# Mutating a nanobody against a fungal HIT domain protein

The surface this nanobody covers belongs to a HIT domain-containing protein from Agaricomycetes. It takes in the target's N-terminal stretch, parts of its helices and strands, and several loops, with hydrophobic and polar side chains interspersed.

Target sequence: MATTHDDQCVFCLIIQGTIPSFKLFETEHSLAFLDINPISEGHTQVIPKCKYTHLDSETFRPGLKLISTGLDHAKTLGDLPDEYLRDIGPVLKKVALSTGIEAYNIVQNNGEIAFQHVGHVHFHVLPKPSEEEGLILTIGQNWPQKNVGKEELAATLAKMKERL

Starting nanobody: QVQLVESGGGLVQAGGSLTLSCVASGRTEGIKYMGWFRQAPGKEREFVAAILLNAGLINYADSVKGRFTISRDDAKNTVYLQMNSLKPEETAVYYCAAVDSTYKGGGRAFRLYWGQGTQVTVSS

Predicted starting complex, target first:
């Protein structure tokens, strides 16, 4: 018998209280807790809660139900019901203000190539107390930019409007 | 990859004590949580205790509070479960678990690892 690993969502385990966390606060739809390997002091995770449907169990039992029932948590922003998303904005504001740091970034990644590595929607609140701490962005200095004209922009706008 | 090796299981009379240990080895730098779960015959695996390694934050199942103590060796990635006043219904396979948090490129990933388990049998 060898050590195995598991596809269970760690954020759901934190929501359940199975895995301890430094919880900042909680709402009906959201949980805010400190990142334990912060990139700056006050780095916080804000996540929408999972729902556990009644699995094949009659009663939700705290402590051992390590099973995601397949799908009461959203993997990307597009999967998140609007009800949960409406709650997130006020929570993010409250968390950001609680750090006492005036400058900060809020980051939510969707998809592996956009640096999402946990399959549960999560927002980072990343205090930026100095140029050397927090999130370091190199925008506008060495990012390729496109030189586009009016016609290309209008076409892009029309395409996006059609999908709204 | 993380390896978890449990030890300390065995047969004990009701009211007795046992200490389980779990050593994490391999790429342990990312391990943030370690803990214990158990699975009795015919039942689902249930949470017993966990510790957040860097801050010592601890959580216990209500059924073991006051009788079980989780602790760690500061110098190693080892956790212990001291089980006192054992009851026959605590007969189970006890599993060590670890939660790993790793950086990969521009993001953080989490993994839950399970040891092989160690049998604890509490006789009446």
């Amino acid at each position: 018998m060898a050590t195995t690993h598991d596809d269970q969502c760690v954020f759901c385990l934190i929501i359940q209280g199975t895995i301890p966390s430094f919880k900042l606060f909680e709402t009906e739809h959201s949980l805010a807790f400190l990142d334990i390997n912060p990139i700056s002091e006050g780095h916080t995770q804000v996540i929408p809660k999972c729902k556990y449907t009644h699995l094949d169990s009659e009663t939700f039992r705290p402590g051992l139900k390590l099973i995601s029932t397949g799908l009461d948590h959203a993997k990307t922003l597009g999967d998140l019901p609007d009800e949960y998303l409406r709650d997130i904005g006020p929570v993010l504001k409250k968390v950001a203000l609680s750090t006492g740091i005036e400058a900060y970034n809020i980051v939510q990644n969707n998809g592996e190539i956009a640096f999402q590595h946990v399959g549960h929607v999560h927002f980072h609140v990343l205090p930026k107390p100095s140029e050397e701490e927090g999130l370091i962005l190199t925008i506008g200095q060495n990012w390729p930019q496109k030189n586009v004209g009016k016609e290309e922009l209008a076409a892009t706008l029309a395409k996006m409007k059609e999908r709204l | 990859q993380v390896q978890l090796v449990e030890s300390g299981g065995g047969l004990v009379q009701a009211g007795g004590s046992l200490t389980l240990s779990c050593v994490a080895s391999g790429r342990t730098e990312g391990i943030k949580y370690m803990g214990w779960f158990r699975q009795a015959p015919g039942k689902e695996r249930e949470f017993v205790a966990a510790i957040l390694l860097n801050a010592g934050l601890i959580n216990y199942a209500d059924s073991v509070k006051g009788r079980f103590t989780i602790s760690r060796d500061d110098a190693k990635n080892t956790v212990y479960l001291q089980m006192n006043s054992l009851k026959p219904e605590e007969t189970a396979v006890y599993y060590c678990a670890a939660v790993d948090s790793t950086y990969k490129g521009g993001g953080r990933a989490f993994r839950l690892y399970w040891g092989q388990g160690t049998q604890v049998t509490v006789s009446s």

Every structure here is computed, and every outcome comes from a model's assessment of the interface rather than from a measurement. Residues are numbered sequentially along each chain, without an antibody numbering scheme. A script picks the mutations, all in the binder, and each variant is compared with the best so far, the working design. The starting nanobody has no reliably predicted position on the target.

## Ala55Glu and Gly106Phe

Should the binder carry Ala55Glu and Gly106Phe, its predicted affinity for the target rises. A definite pose appears, with Glu55 in CDR2 against the target's Phe22 and Ile36, and Phe106 in CDR3 against the target's Val107, His124 and Leu135. An aromatic ring offers those residues a broad surface that glycine lacks, though this variant cannot separate the two mutations. Both enter the working design.

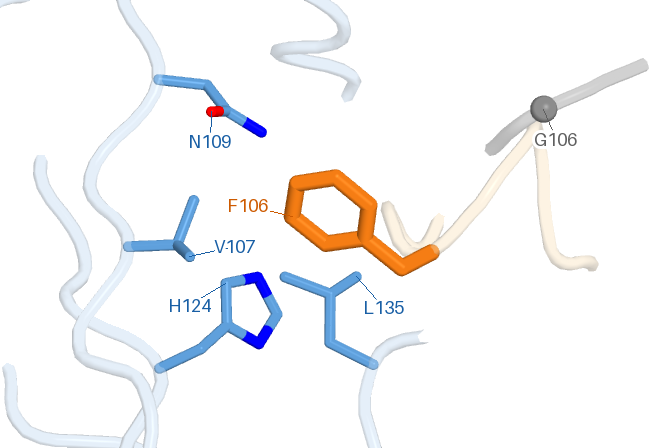
Gly106Phe near the target's Val107, His124 and Leu135, with the old binder laid onto the new pose, the old residue gray, the new one orange and the target blue. The close-ups each come from a single predicted structure, whose polar contacts are dashed; only those that persist from model to model count as bonds in the text.

## Leu112Phe

The Leu112Phe variant is thought to leave this binder about as able to bind the target. In CDR3, Leu112 touches the target's Gln8 and shares a backbone hydrogen bond with its Asp6. Phenylalanine reaches further, to the target's Val10, Leu13 and Leu66, but loses that bond, so the changes may cancel. Leucine stays.

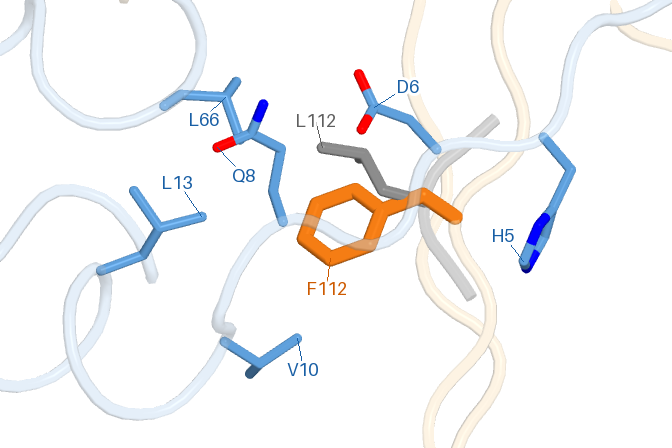
Leu112Phe with the target's Asp6, Gln8, Val10, Leu13 and Leu66.

## Val99Ile

The Val99Ile substitution is predicted to be roughly neutral for affinity. Valine in CDR3 only grazes the target's Val10 and Ile19, while isoleucine's extra carbon settles against them. That small addition apparently matters little, and valine remains.

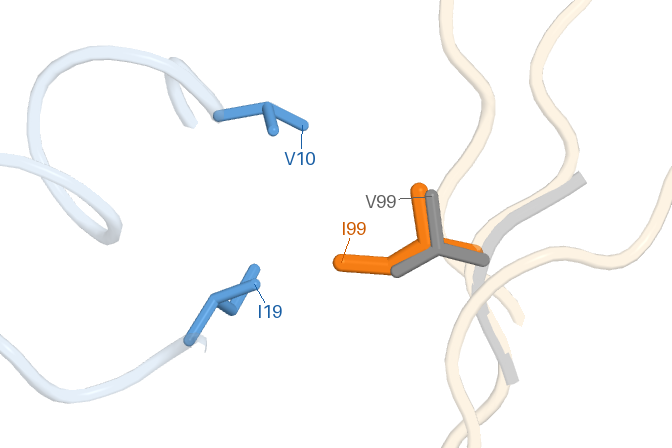
Val99Ile beside the target's Val10 and Ile19.

## Leu52Tyr and Glu55Trp

Set Leu52Tyr with Glu55Trp against the working design, and the variant is expected to bind more weakly. In CDR2, Leu52 rests on the target's Pro20, and Glu55 on its Phe22 and Ile36. With both enlarged, the model no longer places the binder reliably. The rings may crowd this patch, and neither is kept.

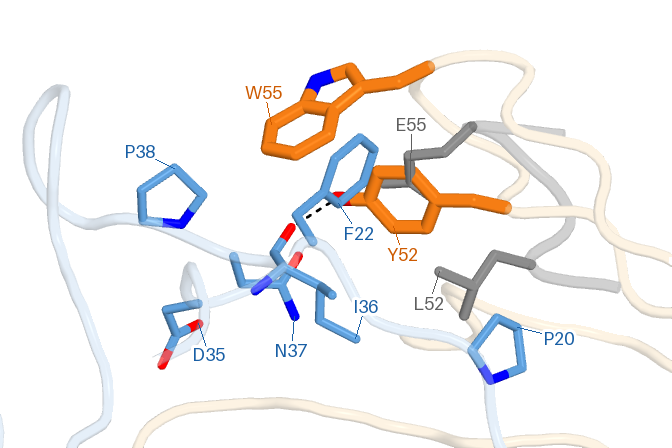
Leu52Tyr and Glu55Trp with the target's Pro20, Phe22 and Ile36.

## Leu57Gly and Phe106Arg

Here's the deal with Leu57Gly plus Phe106Arg: predicted binding is worse. Leu57 in CDR2 lies across the target's Pro20, Ser21 and Phe22, and glycine strips that side chain away. Arginine meanwhile puts a charge where Phe106 meets largely nonpolar partners. Either could explain why the pose becomes uncertain, and both are dropped.

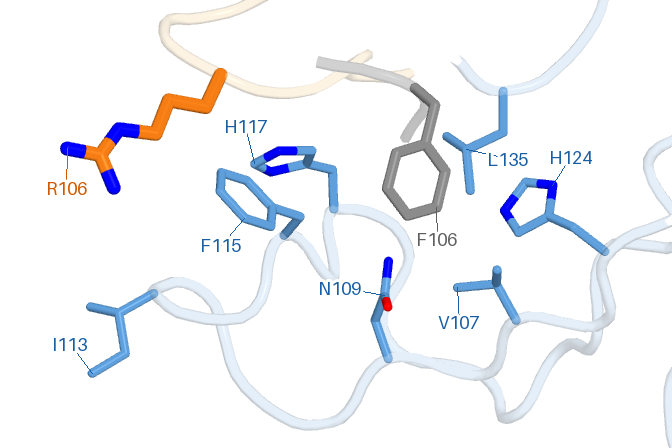
Phe106Arg near the target's Val107, His124 and Leu135, with the variant laid onto the earlier design's pose.

## Arg111Tyr

Should the binder carry Arg111Tyr, its computed affinity holds about steady. Arg111 in CDR3 leans on the target's His5 and forms a salt bridge with its Asp7. Tyrosine keeps only the His5 contact, while the binder's Leu112 and Trp114 gain packing on the target's Asp6. The salt bridge looks dispensable, but the working design is unchanged.

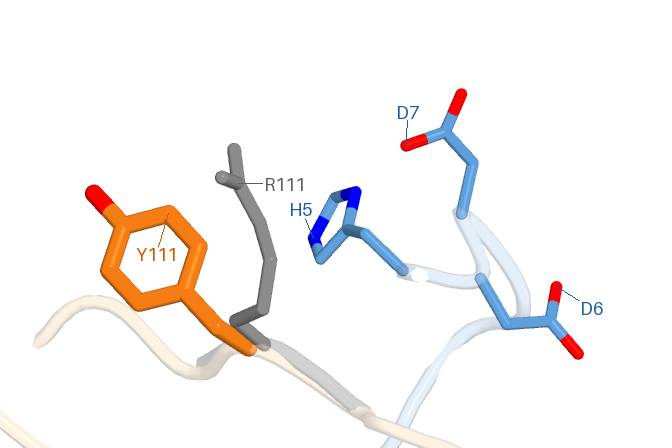
Arg111Tyr with the target's His5, Asp6 and Asp7.

## Ile58Pro and Arg111Leu

The variant with Ile58Pro and Arg111Leu is thought to leave the binder far less able to bind. No dependable pose remains. Ile58 in CDR2 only brushes the target's Pro20, and Arg111 has just proved replaceable, so lost contacts explain little. Proline may distort the backbone beside the binder's Leu57, though it is not tested alone. Both are discarded.

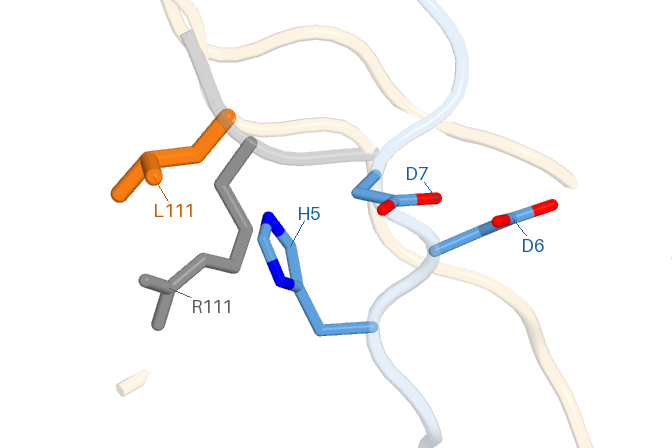
Arg111Leu with the target's His5, Asp6 and Asp7.

## Glu55Ala and Leu112Phe

Together, Glu55Ala and Leu112Phe are predicted to be about neutral for affinity. Alanine still touches the target's Phe22 but no longer its Ile36. Phe112 again reaches the target's Val10 and Leu13 without the backbone bond to Asp6. Since Leu112Phe alone is also neutral, Glu55 seems to add little, which points to Phe106 as the source of the first gain. Neither mutation is adopted.

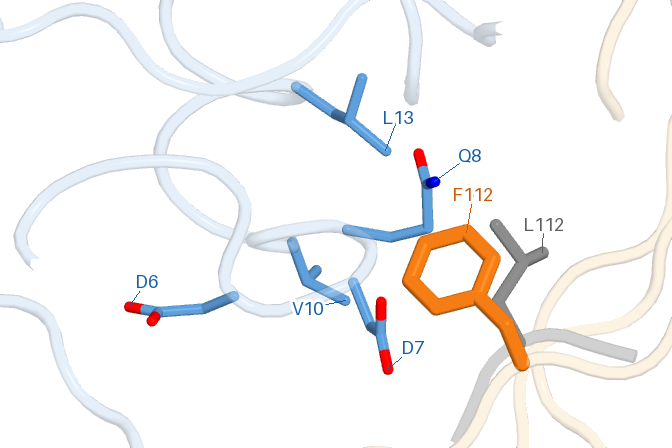
Leu112Phe with the target's Asp6, Gln8, Val10 and Leu13.

## Leu57Phe, Tyr103Phe, Phe110Tyr and Tyr113Leu

Compared with the working design, the variant carrying Leu57Phe, Tyr103Phe, Phe110Tyr and Tyr113Leu is modelled as the weaker binder. Besides enlarging Leu57, it alters CDR3 in several places. Tyr103 loses the hydroxyl that can hydrogen-bond to the target's Asp35, while Phe110 gains one among the target's hydrophobic Val10, Phe11 and Val118. Tyr113, which lies on the target's Thr3 and His5, loses its ring. The pose turns unreliable with no single cause identifiable, and nothing is kept.

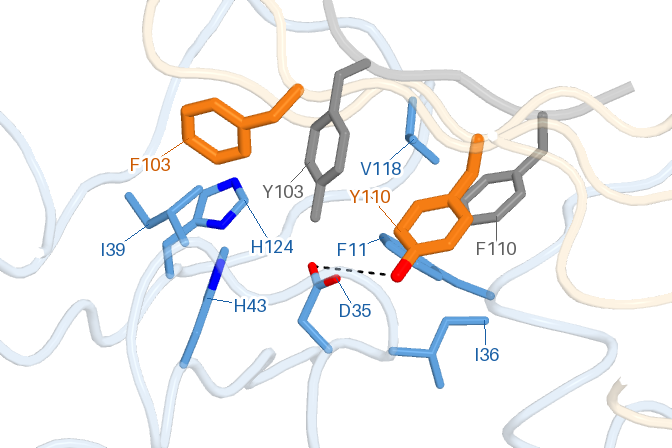
Phe110Tyr and Tyr103Phe with the target's Phe11, Asp35 and Val118.

## Leu52Ala

The story with Leu52Ala is that predicted binding is far worse. Trimming the side chain that rests on the target's Pro20 is enough to leave the binder without a clear placement. This position appears to need more hydrophobic bulk than alanine offers, perhaps also to support CDR2. Leucine stays.

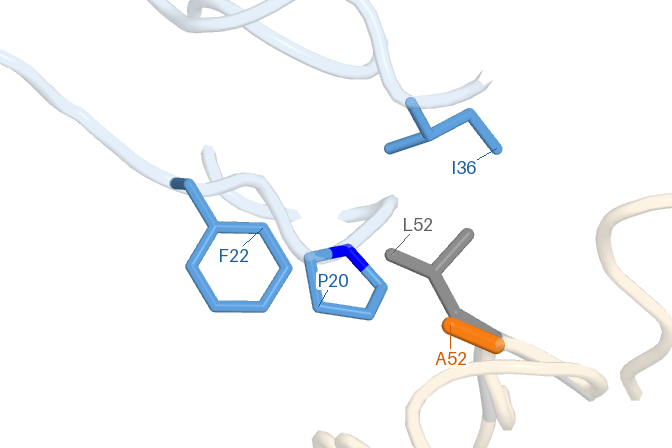
Leu52Ala near the target's Pro20, Phe22 and Ile36.

## Asn59Ser

Should the binder carry Asn59Ser, its affinity is expected to stay about level. Both side chains at this CDR2 position hydrogen-bond to the backbone of the target's Gly17 and touch its Pro20. Either small polar residue seems to do the job, and asparagine is retained.

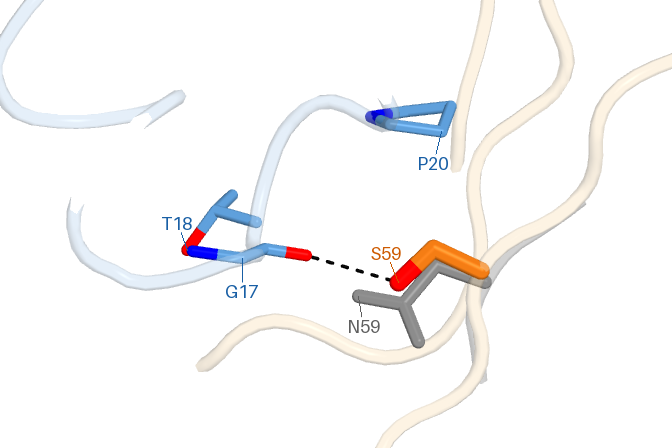
Asn59Ser with the target's Gly17, Thr18 and Pro20.

## Ser101Trp

The Ser101Trp variant is thought to leave the binder about equally able to bind. Serine in CDR3 hardly reaches the target's Asn37. Tryptophan spreads over the target's Ile14, Phe33, Ile36 and Asn37, with hydrogen bonds to Asp35 and Asn37. The binder's Arg108 loses its own bond to Asn37, but the contacts do not fully explain why so much added surface earns nothing. The mutation is left out.

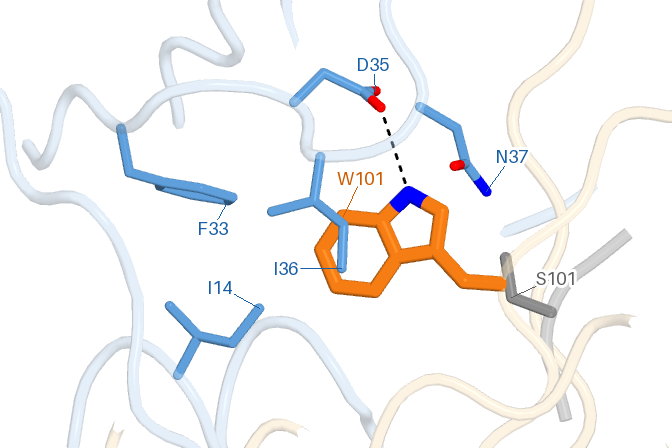
Ser101Trp among the target's Ile14, Phe33, Asp35, Ile36 and Asn37.

## Leu52Ile, Ser101Ala, Arg108Ser and Arg111Ser

The combination of Leu52Ile, Ser101Ala, Arg108Ser and Arg111Ser enhances predicted affinity. Ile52 meets the target's Phe22, Ala101 makes a backbone hydrogen bond to its Asn37, and Ser108 preserves arginine's hydrogen bond to that same residue. The salt bridges to the target's Asp35 and Asp7 both disappear, while the binder's Tyr103 gains contact with the target's Ile39. Smaller side chains may let CDR3 settle more comfortably, though none can be credited individually. This becomes the working design.

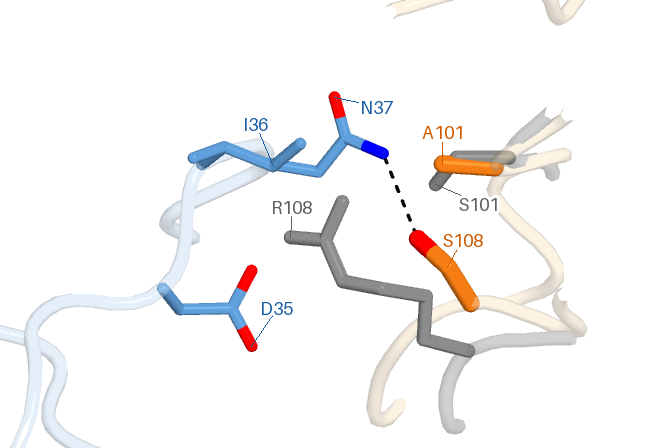
Arg108Ser and Ser101Ala with the target's Asp35, Ile36 and Asn37.

## Leu112Phe

So, Leu112Phe versus the new working design: the variant is predicted to bind more tightly. This time phenylalanine keeps leucine's backbone hydrogen bond to the target's Asp6 while adding contact with its Gln8 and Leu13. Both earlier Phe112 variants lacked that bond, so the altered surroundings may now allow ring packing and backbone pairing together. Phe112 is carried forward.

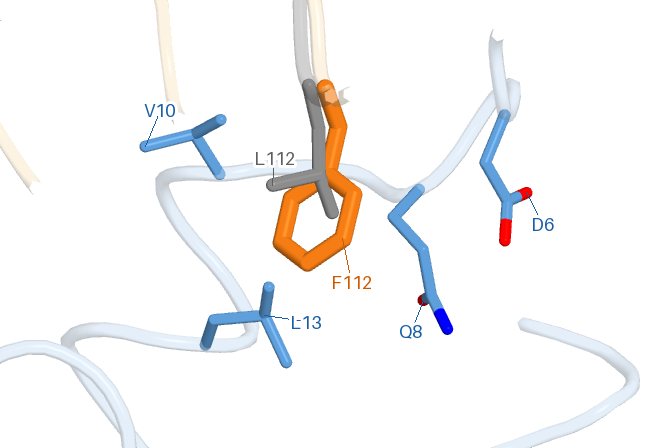
Leu112Phe with the target's Asp6, Gln8, Val10 and Leu13.

## Ile52Leu and Tyr103Arg

Here's the deal with Ile52Leu plus Tyr103Arg: the model expects better binding. Leucine trades isoleucine's contact with the target's Pro20 for one with Ile36, keeping Phe22. Arg103 leaves the target's Ile39, which the binder's Phe106 picks up, and hydrogen-bonds to the backbone of the target's Asn37. A long hydrogen-bond donor plausibly suits this loop, but the gain belongs to the pair. Both join the working design.

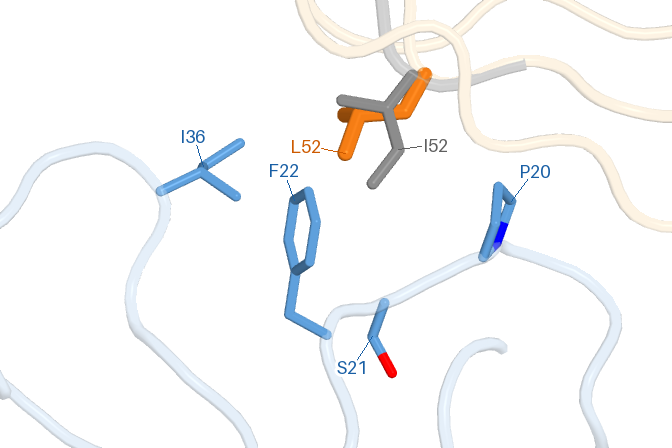
Ile52Leu with the target's Pro20, Phe22 and Ile36.

## Tyr33Trp and Lys104Val

Should the binder carry Tyr33Trp and Lys104Val, its computed affinity rises. Tyr33 in CDR1 touches the target's Ile19, Pro20 and Ile36. Tryptophan keeps these, extends to the target's Val10 and Ile14, and hydrogen-bonds to the backbone of Pro20, a good use for a large nonpolar ring with an NH group. In CDR3, Val104 rests on the target's His117 as lysine does. The contacts suggest tryptophan matters more, although it is not isolated. Both are kept.

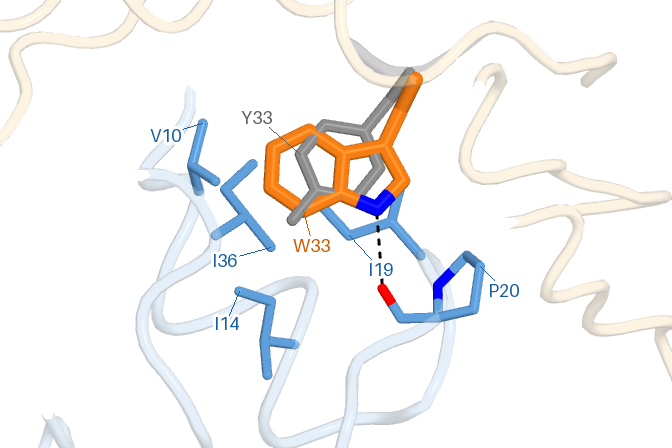
Tyr33Trp among the target's Val10, Ile14, Ile19, Pro20 and Ile36.

## Ala101Ser and Phe106Ile

The variant with Ala101Ser and Phe106Ile is thought to bind about as well as the working design. Serine hydrogen-bonds to the target's Asn37, which alanine now only skims. Isoleucine holds the target's Ile39, Val107 and His124 but gives up Leu126 and Leu135. A smaller hydrophobic residue may suffice here, or the new bond may offset a loss. Neither is taken up.

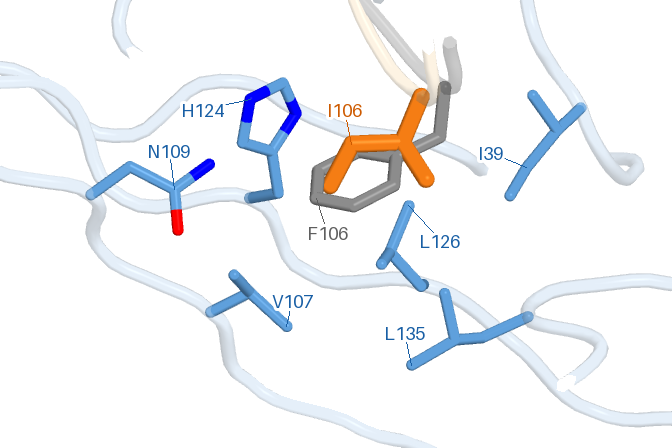
Phe106Ile with the target's Ile39, Val107, His124, Leu126 and Leu135.

## Leu57Thr

The Leu57Thr substitution sharply reduces predicted affinity. Shorter and more polar, threonine gives up the target's Ser21 and Phe22 and scarcely reaches its Pro20. The binder's Trp33 also loses the target's Val10 and Ile14, along with its bond to Pro20. Leu57 therefore seems to help seat its neighbors as well as itself, and it stays.

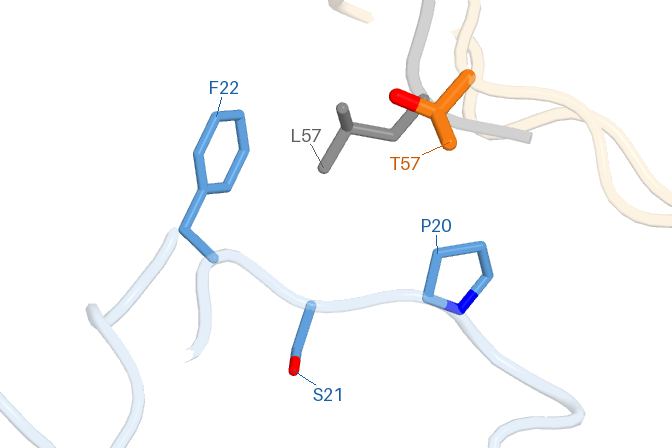
Leu57Thr with the target's Pro20, Ser21 and Phe22.

## The final design

The best design overall is the one produced by Tyr33Trp and Lys104Val. It also carries Ala55Glu, Ser101Ala, Tyr103Arg, Gly106Phe, Arg108Ser, Arg111Ser and Leu112Phe. It is predicted to bind far better than the start, with a confidently modelled interface.

Final sequence: QVQLVESGGGLVQAGGSLTLSCVASGRTEGIKWMGWFRQAPGKEREFVAAILLNEGLINYADSVKGRFTISRDDAKNTVYLQMNSLKPEETAVYYCAAVDATRVGFGSAFSFYWGQGTQVTVSS

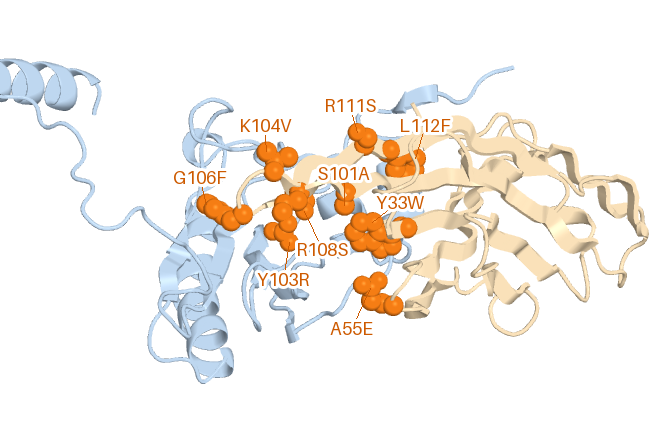
The whole final complex, with the target pale blue, the binder pale orange and the side chains that differ from the start as orange spheres.

## What this target wants from a binder

The predictions favor hydrophobic cover around the target's Pro20, Phe22 and Ile36. The clearest evidence is at binder positions 52, where leucine or isoleucine serves, and 57, where only leucine holds up among the residues tried. Tryptophan at 33 extends that cover toward the target's Val10 and Ile14.

In CDR3, the modelled interface favors a hydrophobic residue at 106 against the target's Val107 and His124, and Phe110 against its Val10, Phe11 and Val118. Phenylalanine at 112 helps in the setting where its backbone bond to the target's Asp6 survives. Hydrogen-bonding side chains suit binder position 59, facing the target's Gly17, and positions 103 and 108, facing its Asn37.

The predictions argue against small or polar replacements for the binder's Leu52 and Leu57. On evidence from combined mutations only, they also discourage large aromatics in CDR2, proline at 58 and arginine at 106. The salt bridges to the target's Asp7 and Asp35 appear optional, and extra bulk at binder positions 99 or 101 brings no predicted gain by itself.